# Fitting a nanobody to the helical face of an Hpt domain

A surface that mixes exposed hydrocarbon with acidic side chains poses a chemical problem: a binder must cover the nonpolar parts without stripping the carboxylates of hydrogen-bond partners. The site considered here, on an Hpt domain-containing protein from Alphaproteobacteria, was such a surface. All structures and binding effects below came from computation rather than measurement.

Target: MTSESTWDESIVLDVAHLDGYTGGDTELAREVLKIFIDNAPSYLADLGDADCQSWRSSAHKLKGAARGIGAWRLARAAERAEFLGEPAANDDRRVAILKEMSARLEQLKERIQSF

Starting nanobody: QVQLVESGGGLVQAGGSLRLSCTASGRTDSIIAVAWFRQAPGKERDRVSAIYFVSGKTWYHDSVKGRFTISRDNAKNTVYLQMNSLKPEDTAVYYCAATTLDVDRGFLLYTYWGQGTQVTVSS

Co-folded model of the target and the binder:
Amino acid sequence: MTSESTWDESIVLDVAHLDGYTGGDTELAREVLKIFIDNAPSYLADLGDADCQSWRSSAHKLKGAARGIGAWRLARAAERAEFLGEPAANDDRRVAILKEMSARLEQLKERIQSF
Amino acid sequence: QVQLVESGGGLVQAGGSLRLSCTASGRTDSIIAVAWFRQAPGKERDRVSAIYFVSGKTWYHDSVKGRFTISRDNAKNTVYLQMNSLKPEDTAVYYCAATTLDVDRGFLLYTYWGQGTQVTVSS
Repeated sequence: MTSESTWDESIVLDVAHLDGYTGGDTELAREVLKIFIDNAPSYLADLGDADCQSWRSSAHKLKGAARGIGAWRLARAAERAEFLGEPAANDDRRVAILKEMSARLEQLKERIQSF
Repeated sequence: QVQLVESGGGLVQAGGSLRLSCTASGRTDSIIAVAWFRQAPGKERDRVSAIYFVSGKTWYHDSVKGRFTISRDNAKNTVYLQMNSLKPEDTAVYYCAATTLDVDRGFLLYTYWGQGTQVTVSS
């Protein structure tokens, strides 16, 4: 068994999870999604600026936020970023995963607009 | 952490009005929603109304629509529940509860509660 979470990576936003998370309150779900979208670019920028010692904790923050709302596709990319541990600032894997997370965040923004 | 204190309860005749207050202290910038709940003896705690801080939207249970109004005064960190046309079936302990979201503790659904304030509506 791998250490990766069992999240279905193809799911951009798990509405059933979000509904359970917010106790069936759709307006609260909209509040949470709005706050996530407002903060996510900052989390991603912070991750991009992280030194090797702060990389894991920066990735963990974005993973936690994405997992909370049921954004499994973005959460898995953030988890993979976290698994890099303490990559050097010039590690090509940082560049690759940041690009992937940016793309998945844009997919999530598009999905939230129709929510 | 957040502390909530309710006030404004009391005894009132049917048809009367009361205004409840829910004043927040502590990490009040983390609050994203406040709801009023009520619990009558022997019954489950039910949500009566809610206000969402980012959108400004409000929600009302069908049993109180048109009679109750929830509002917020940001400067005072206070949420109000104006209760008009009160009925004996509105008799309950009223609680306010806050949902918070911040980077340190994440999302906490209705985790902070006041002590409650009694509302009694006599016929």

Numbering is sequential along each chain and follows no antibody scheme. The nanobody's CDR2 loop and framework Arg47 faced target Asp25, Glu27 and Glu31, while CDR1 and CDR3 met a largely nonpolar surface including target Tyr21, Leu28, Val32 and Ile35. Every mutation was made in the nanobody, and each variant was built from and compared with the best design so far, called the reference.

## The CDR2 and CDR3 contacts

The variant combining phenylalanine 53 to tyrosine with lysine 57 to tyrosine was classified as neutral for predicted affinity. In CDR2, residue 53 went from grazing target Glu31 to making a backbone hydrogen bond with it, while residue 57 exchanged its salt bridge to target Glu27 for simple packing. Gain and loss may have cancelled, and the reference stood.

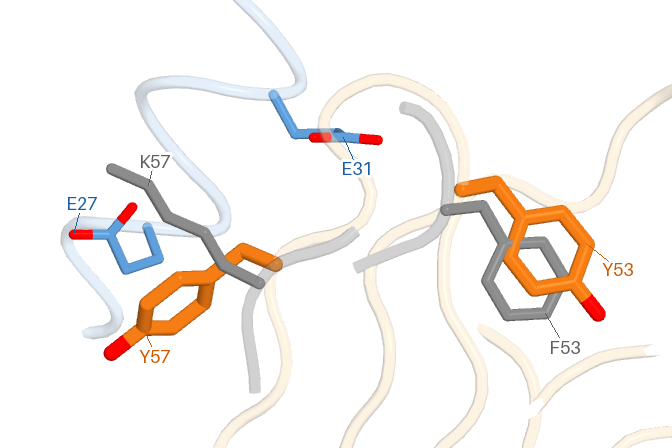
Lysine 57 to tyrosine and phenylalanine 53 to tyrosine near target Glu27 and Glu31, with old side chains gray, new ones orange and target residues blue. In every panel, a dashed line is a polar contact in that particular model; the discussion ignores those that don't recur across predictions.

Valine 34 to threonine, valine 103 to isoleucine and phenylalanine 107 to isoleucine together gave a stronger predicted binder. In CDR3, the longer Ile103 kept target Tyr43 and also reached Lys61 and Ala65. Ile107 gave up target Val32, retained Tyr21, Thr22 and Leu28, and gained a backbone hydrogen bond to Tyr21. CDR1 residue 34 had no lasting contact before or after. A better CDR3 fit was plausible, though no mutation could be credited alone. This variant became the reference.

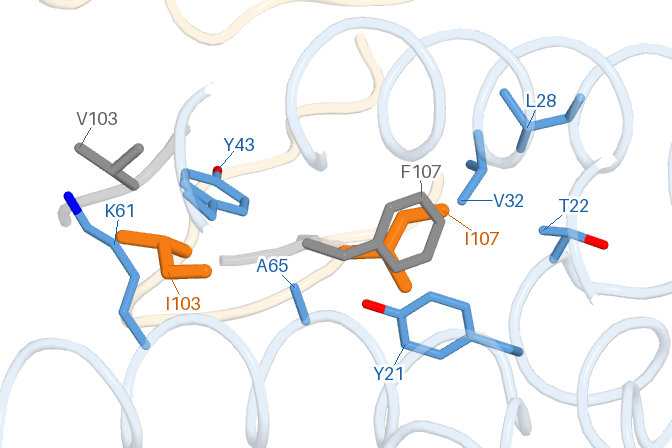
Phenylalanine 107 to isoleucine and valine 103 to isoleucine beside target Tyr21, Thr22, Leu28, Val32, Tyr43, Lys61 and Ala65.

Against this reference, serine 55 to glycine with leucine 101 to threonine was predicted to be far weaker. Leu101 in CDR3 had covered target Val32 and Ile35, which the shorter, polar threonine no longer engaged. Gly55 in CDR2 kept only the backbone hydrogen bond to target Glu31. Binder Lys57 also lost its salt bridge, and Ile107 shifted from target Leu28 to Val32.

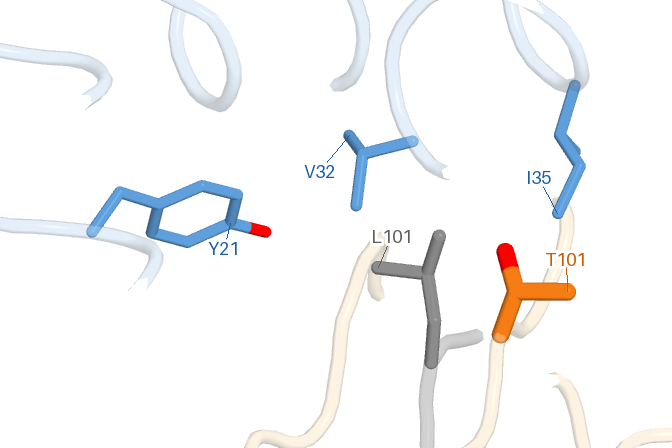
Leucine 101 to threonine near target Tyr21, Val32 and Ile35.

Serine 55 to glycine alone was classified as neutral for computed affinity and was not kept. The serine's side-chain hydrogen bond to target Glu31 and the Lys57 salt bridge again disappeared, while binder Ile32 gained contact with Glu31. Those losses being tolerable, the preceding decline probably arose from uncovering the nonpolar patch beneath Leu101.

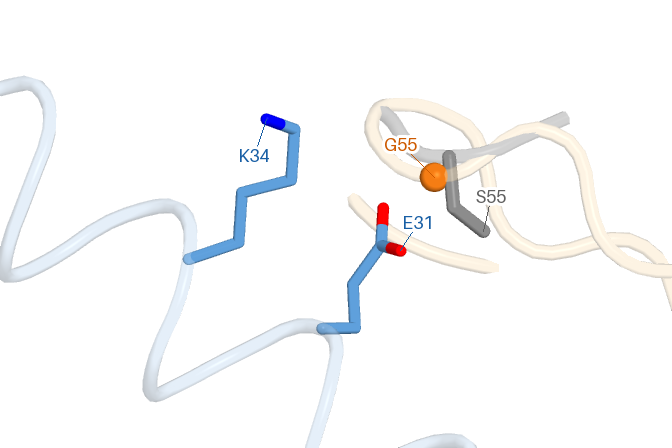
Serine 55 to glycine near target Glu31 and Lys34.

## Position 52 and the acidic patch

As a variant of the reference, tyrosine 52 to arginine was a far weaker predicted binder. This CDR2 tyrosine had hydrogen-bonded to target Asp25 and lain against Asp25, Glu27, Leu28 and Glu31. Although a positive charge might seem suited to those acids, the nanobody adopted a different pose, with Arg52 against target Lys34, Ile35 and Asp38.

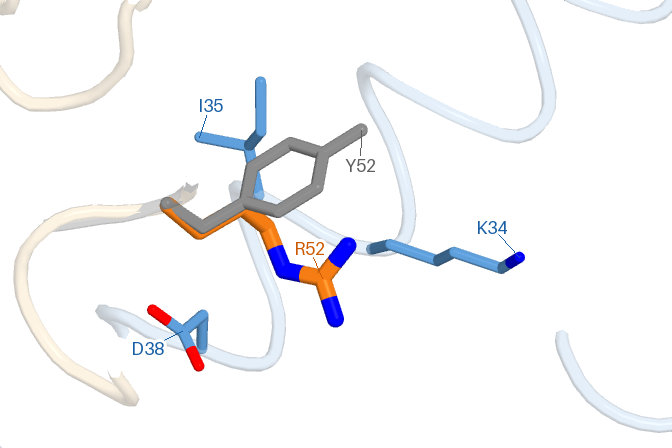
Tyrosine 52 to arginine near target Lys34, Ile35 and Asp38, with the old binder laid onto the new pose.

Tyrosine 52 to phenylalanine with serine 55 to glycine was also far weaker than the reference in prediction. The complex could not be modelled reliably. Since Gly55 alone had been tolerated, the likely cause was loss of the tyrosine hydroxyl, the natural hydrogen-bond donor to target Asp25.

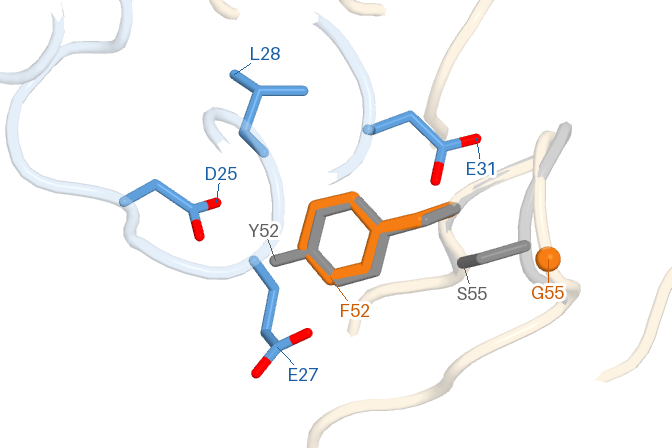
Tyrosine 52 to phenylalanine and serine 55 to glycine, laid onto the earlier pose near target Asp25, Glu27, Leu28 and Glu31.

Tyrosine 52 to glutamine with isoleucine 107 to methionine was classified as greatly reducing predicted affinity. No dependable binding geometry emerged. Glutamine could donate hydrogen bonds but lacked a ring, and methionine replaced a branched side chain beside target Tyr21 with a flexible one. Their effects could not be separated.

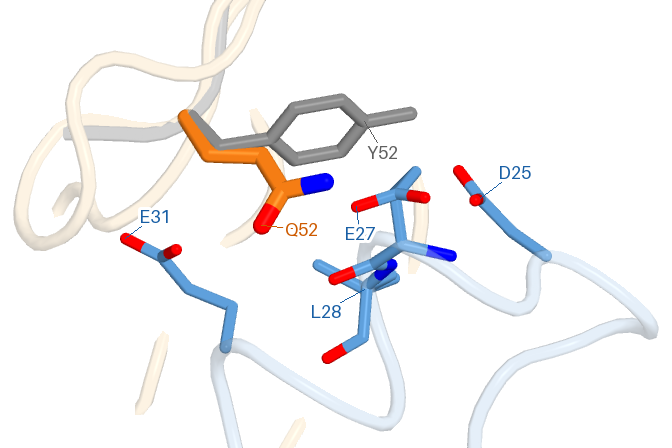
Tyrosine 52 to glutamine, laid onto the earlier pose near target Asp25, Glu27, Leu28 and Glu31.

Tyrosine 52 to glutamate, glycine 106 to tyrosine and tyrosine 110 to isoleucine together made a much weaker predicted binder, whose placement was uncertain. Glutamate could have been repelled by the acidic patch, but the CDR3 mutations, at positions that had only brushed target Tyr21 and Asp25 respectively, may have contributed.

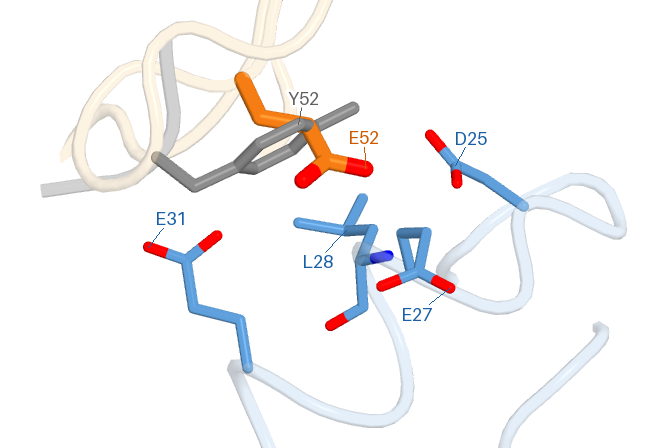
Tyrosine 52 to glutamate near target Asp25, Glu27, Leu28 and Glu31.

Compared with the reference, tyrosine 52 to lysine was computed to be far weaker. It yielded no trustworthy pose. As with arginine, complementary charge apparently could not replace the tyrosine's shape and hydrogen bonding.

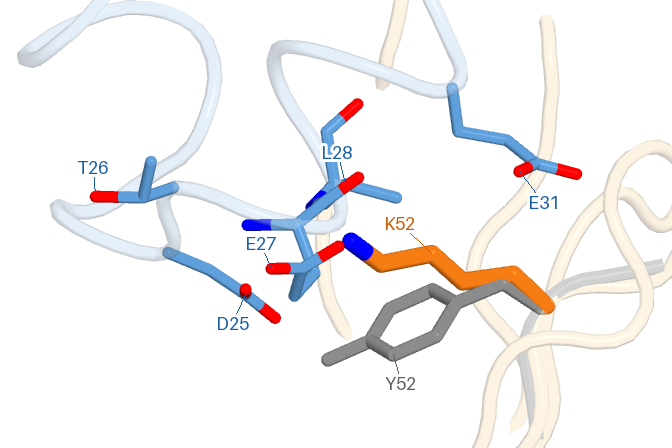
Tyrosine 52 to lysine, laid onto the earlier pose near target Asp25, Thr26, Glu27, Leu28 and Glu31.

Tyrosine 52 to asparagine was classified as reducing predicted affinity. The nanobody bound in another orientation, with Asn52 hydrogen-bonded to target Asn39. The small amide presumably could not span the surface that tyrosine had covered.

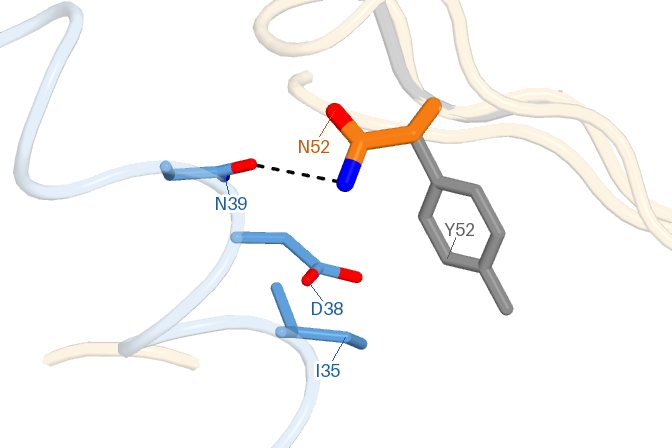
Tyrosine 52 to asparagine near target Ile35, Asp38 and Asn39, with the old binder laid onto the new pose.

## The surface around target Tyr21 and Leu28

The variant with isoleucine 107 to asparagine and leucine 109 to threonine was a weaker predicted binder. Asn107 still touched target Tyr21 but lost its backbone hydrogen bond and its contacts with Thr22 and Leu28, while Thr109 let go of Thr22. Binder Leu108 gained packing and a backbone hydrogen bond with Tyr21, but Ile103 left target Tyr43 and Lys61. The polar pair seemed to cover this surface less well.

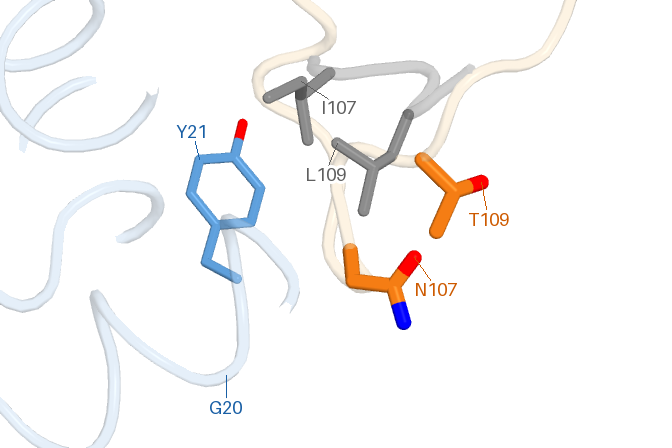
Isoleucine 107 to asparagine and leucine 109 to threonine near target Gly20 and Tyr21, with the old binder laid onto the new pose.

Alanine 33 to tyrosine was about equivalent to the reference in predicted binding and was not retained. This CDR1 residue went from marginal to firm contact with target Leu28, but binder Thr99 lost its own contact there. One residue may simply have displaced the other.

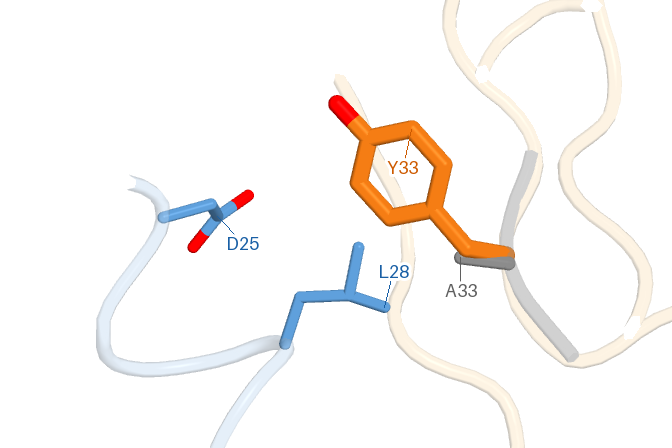
Alanine 33 to tyrosine near target Asp25 and Leu28.

Tyrosine 52 to isoleucine with isoleucine 103 to valine was classified as sharply reducing computed affinity. The pose was unresolved. Isoleucine offered no side-chain donor for target Asp25, and reverting residue 103 shortened a side chain that had reached target Lys61 and Ala65. Either could have mattered.

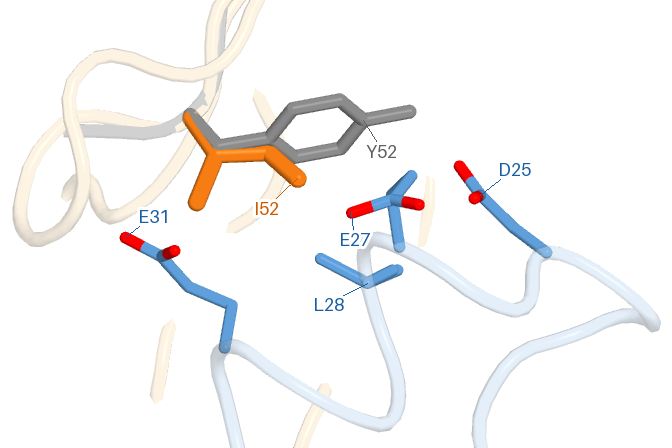
Tyrosine 52 to isoleucine, laid onto the earlier pose near target Asp25, Glu27, Leu28 and Glu31.

Tyrosine 52 to serine, phenylalanine 53 to tryptophan and tyrosine 110 to isoleucine gave a far weaker predicted binder. No reliable complex was obtained. Serine retained a hydroxyl without tyrosine's reach, although the added bulk at 53, whose backbone had bonded to target Glu31, and the mutation at 110 prevented a clean attribution.

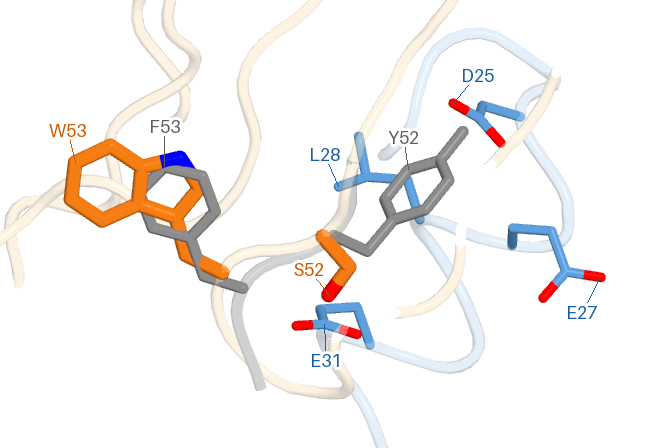
Tyrosine 52 to serine and phenylalanine 53 to tryptophan, laid onto the earlier pose near target Asp25, Glu27, Leu28 and Glu31.

Relative to the reference, isoleucine 32 to tyrosine with leucine 109 to threonine was predicted to be much weaker. The nanobody could not be placed with confidence. Ile32 in CDR1 had rested against target Leu28 and Ile35, where a ring may have been too bulky, but Thr109 had also appeared in an earlier weakened variant.

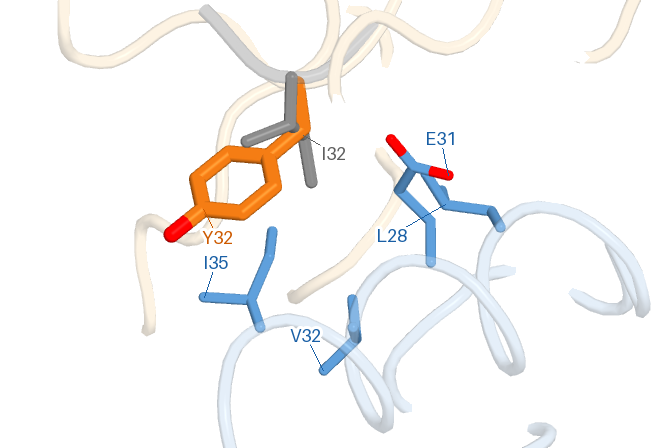
Isoleucine 32 to tyrosine, laid onto the earlier pose near target Leu28, Glu31, Val32 and Ile35.

Threonine 99 to valine was classified as enhancing predicted affinity. This CDR3 residue contacted target Leu28 both before and after. Exchanging a hydroxyl for a methyl group preserved its shape and probably suited that hydrocarbon neighbor better. The variant became the reference.

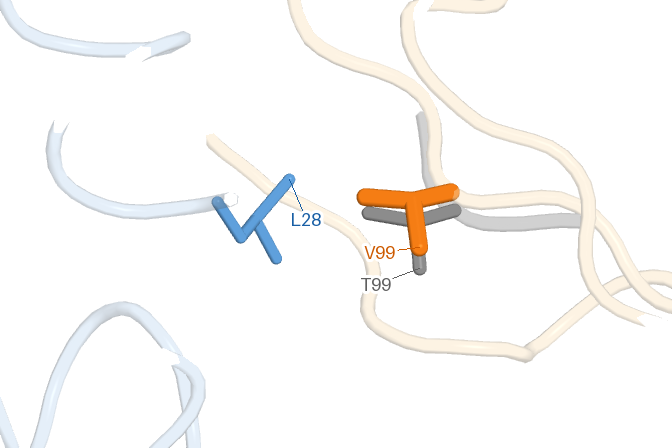
Threonine 99 to valine beside target Leu28.

Valine 54 to isoleucine with leucine 108 to lysine produced a stronger predicted binder than that reference. Ile54 in CDR2 kept the valine's backbone hydrogen bond to target Glu31 and its contacts with Glu31, Lys34 and Ile35. CDR3 residue 108 made no persistent contact in either form. Binder Ile103 left target Lys61 and gained Ile35, Phe36 and Asn39. That repacking may have helped, but the contacts did not reveal which mutation was responsible. Both were kept.

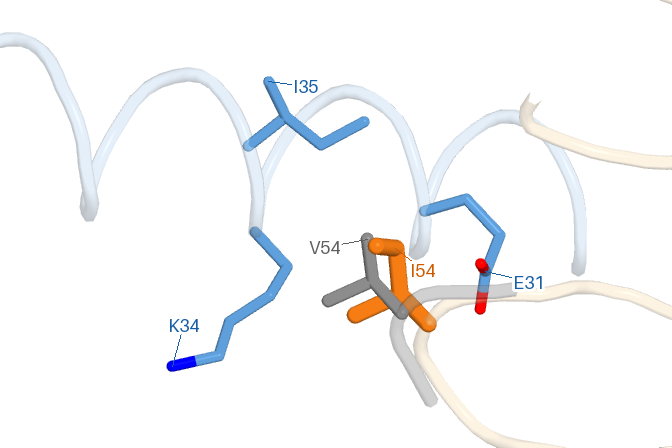
Valine 54 to isoleucine near target Glu31, Lys34 and Ile35.

## The interface as a whole

The best design differed from the start by Thr34, Ile54, Val99, Ile103, Ile107 and Lys108. It was predicted to bind far better, with a confidently modelled interface.

Final nanobody: QVQLVESGGGLVQAGGSLRLSCTASGRTDSIIATAWFRQAPGKERDRVSAIYFISGKTWYHDSVKGRFTISRDNAKNTVYLQMNSLKPEDTAVYYCAAVTLDIDRGIKLYTYWGQGTQVTVSS

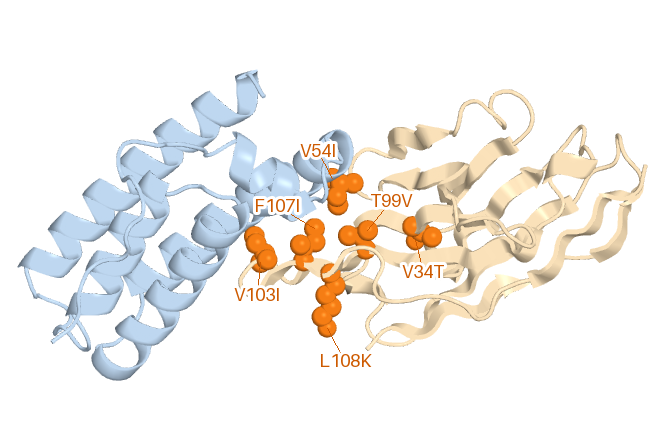
The final complex, with the target pale blue, the binder pale orange and side chains that differ from the start shown as orange spheres.

At the target's acidic patch, the predictions favored tyrosine at binder position 52, apparently for its combination of ring and hydroxyl. Every variant that replaced it fared worse. Around it, binder Arg47 paired with target Asp25, and the backbone of residues 53 to 55 bonded to Glu31. The Ser55 hydroxyl and Lys57 salt bridge appeared dispensable.

Across the nonpolar surface, the predictions favored aliphatic side chains: binder Ile32 and Val99 against target Leu28, Ile54 and Leu101 against Ile35, Ile103 toward Phe36 and Tyr43, Ile107 against Tyr21, and Leu109 against Thr22. Among these, only the benefit of Val99 was shown by a single mutation. The predictions argued against substituting charge for Tyr52 and, on the less direct evidence of combined mutations, against small polar residues at 101, 107 and 109 or a bulky ring at 32.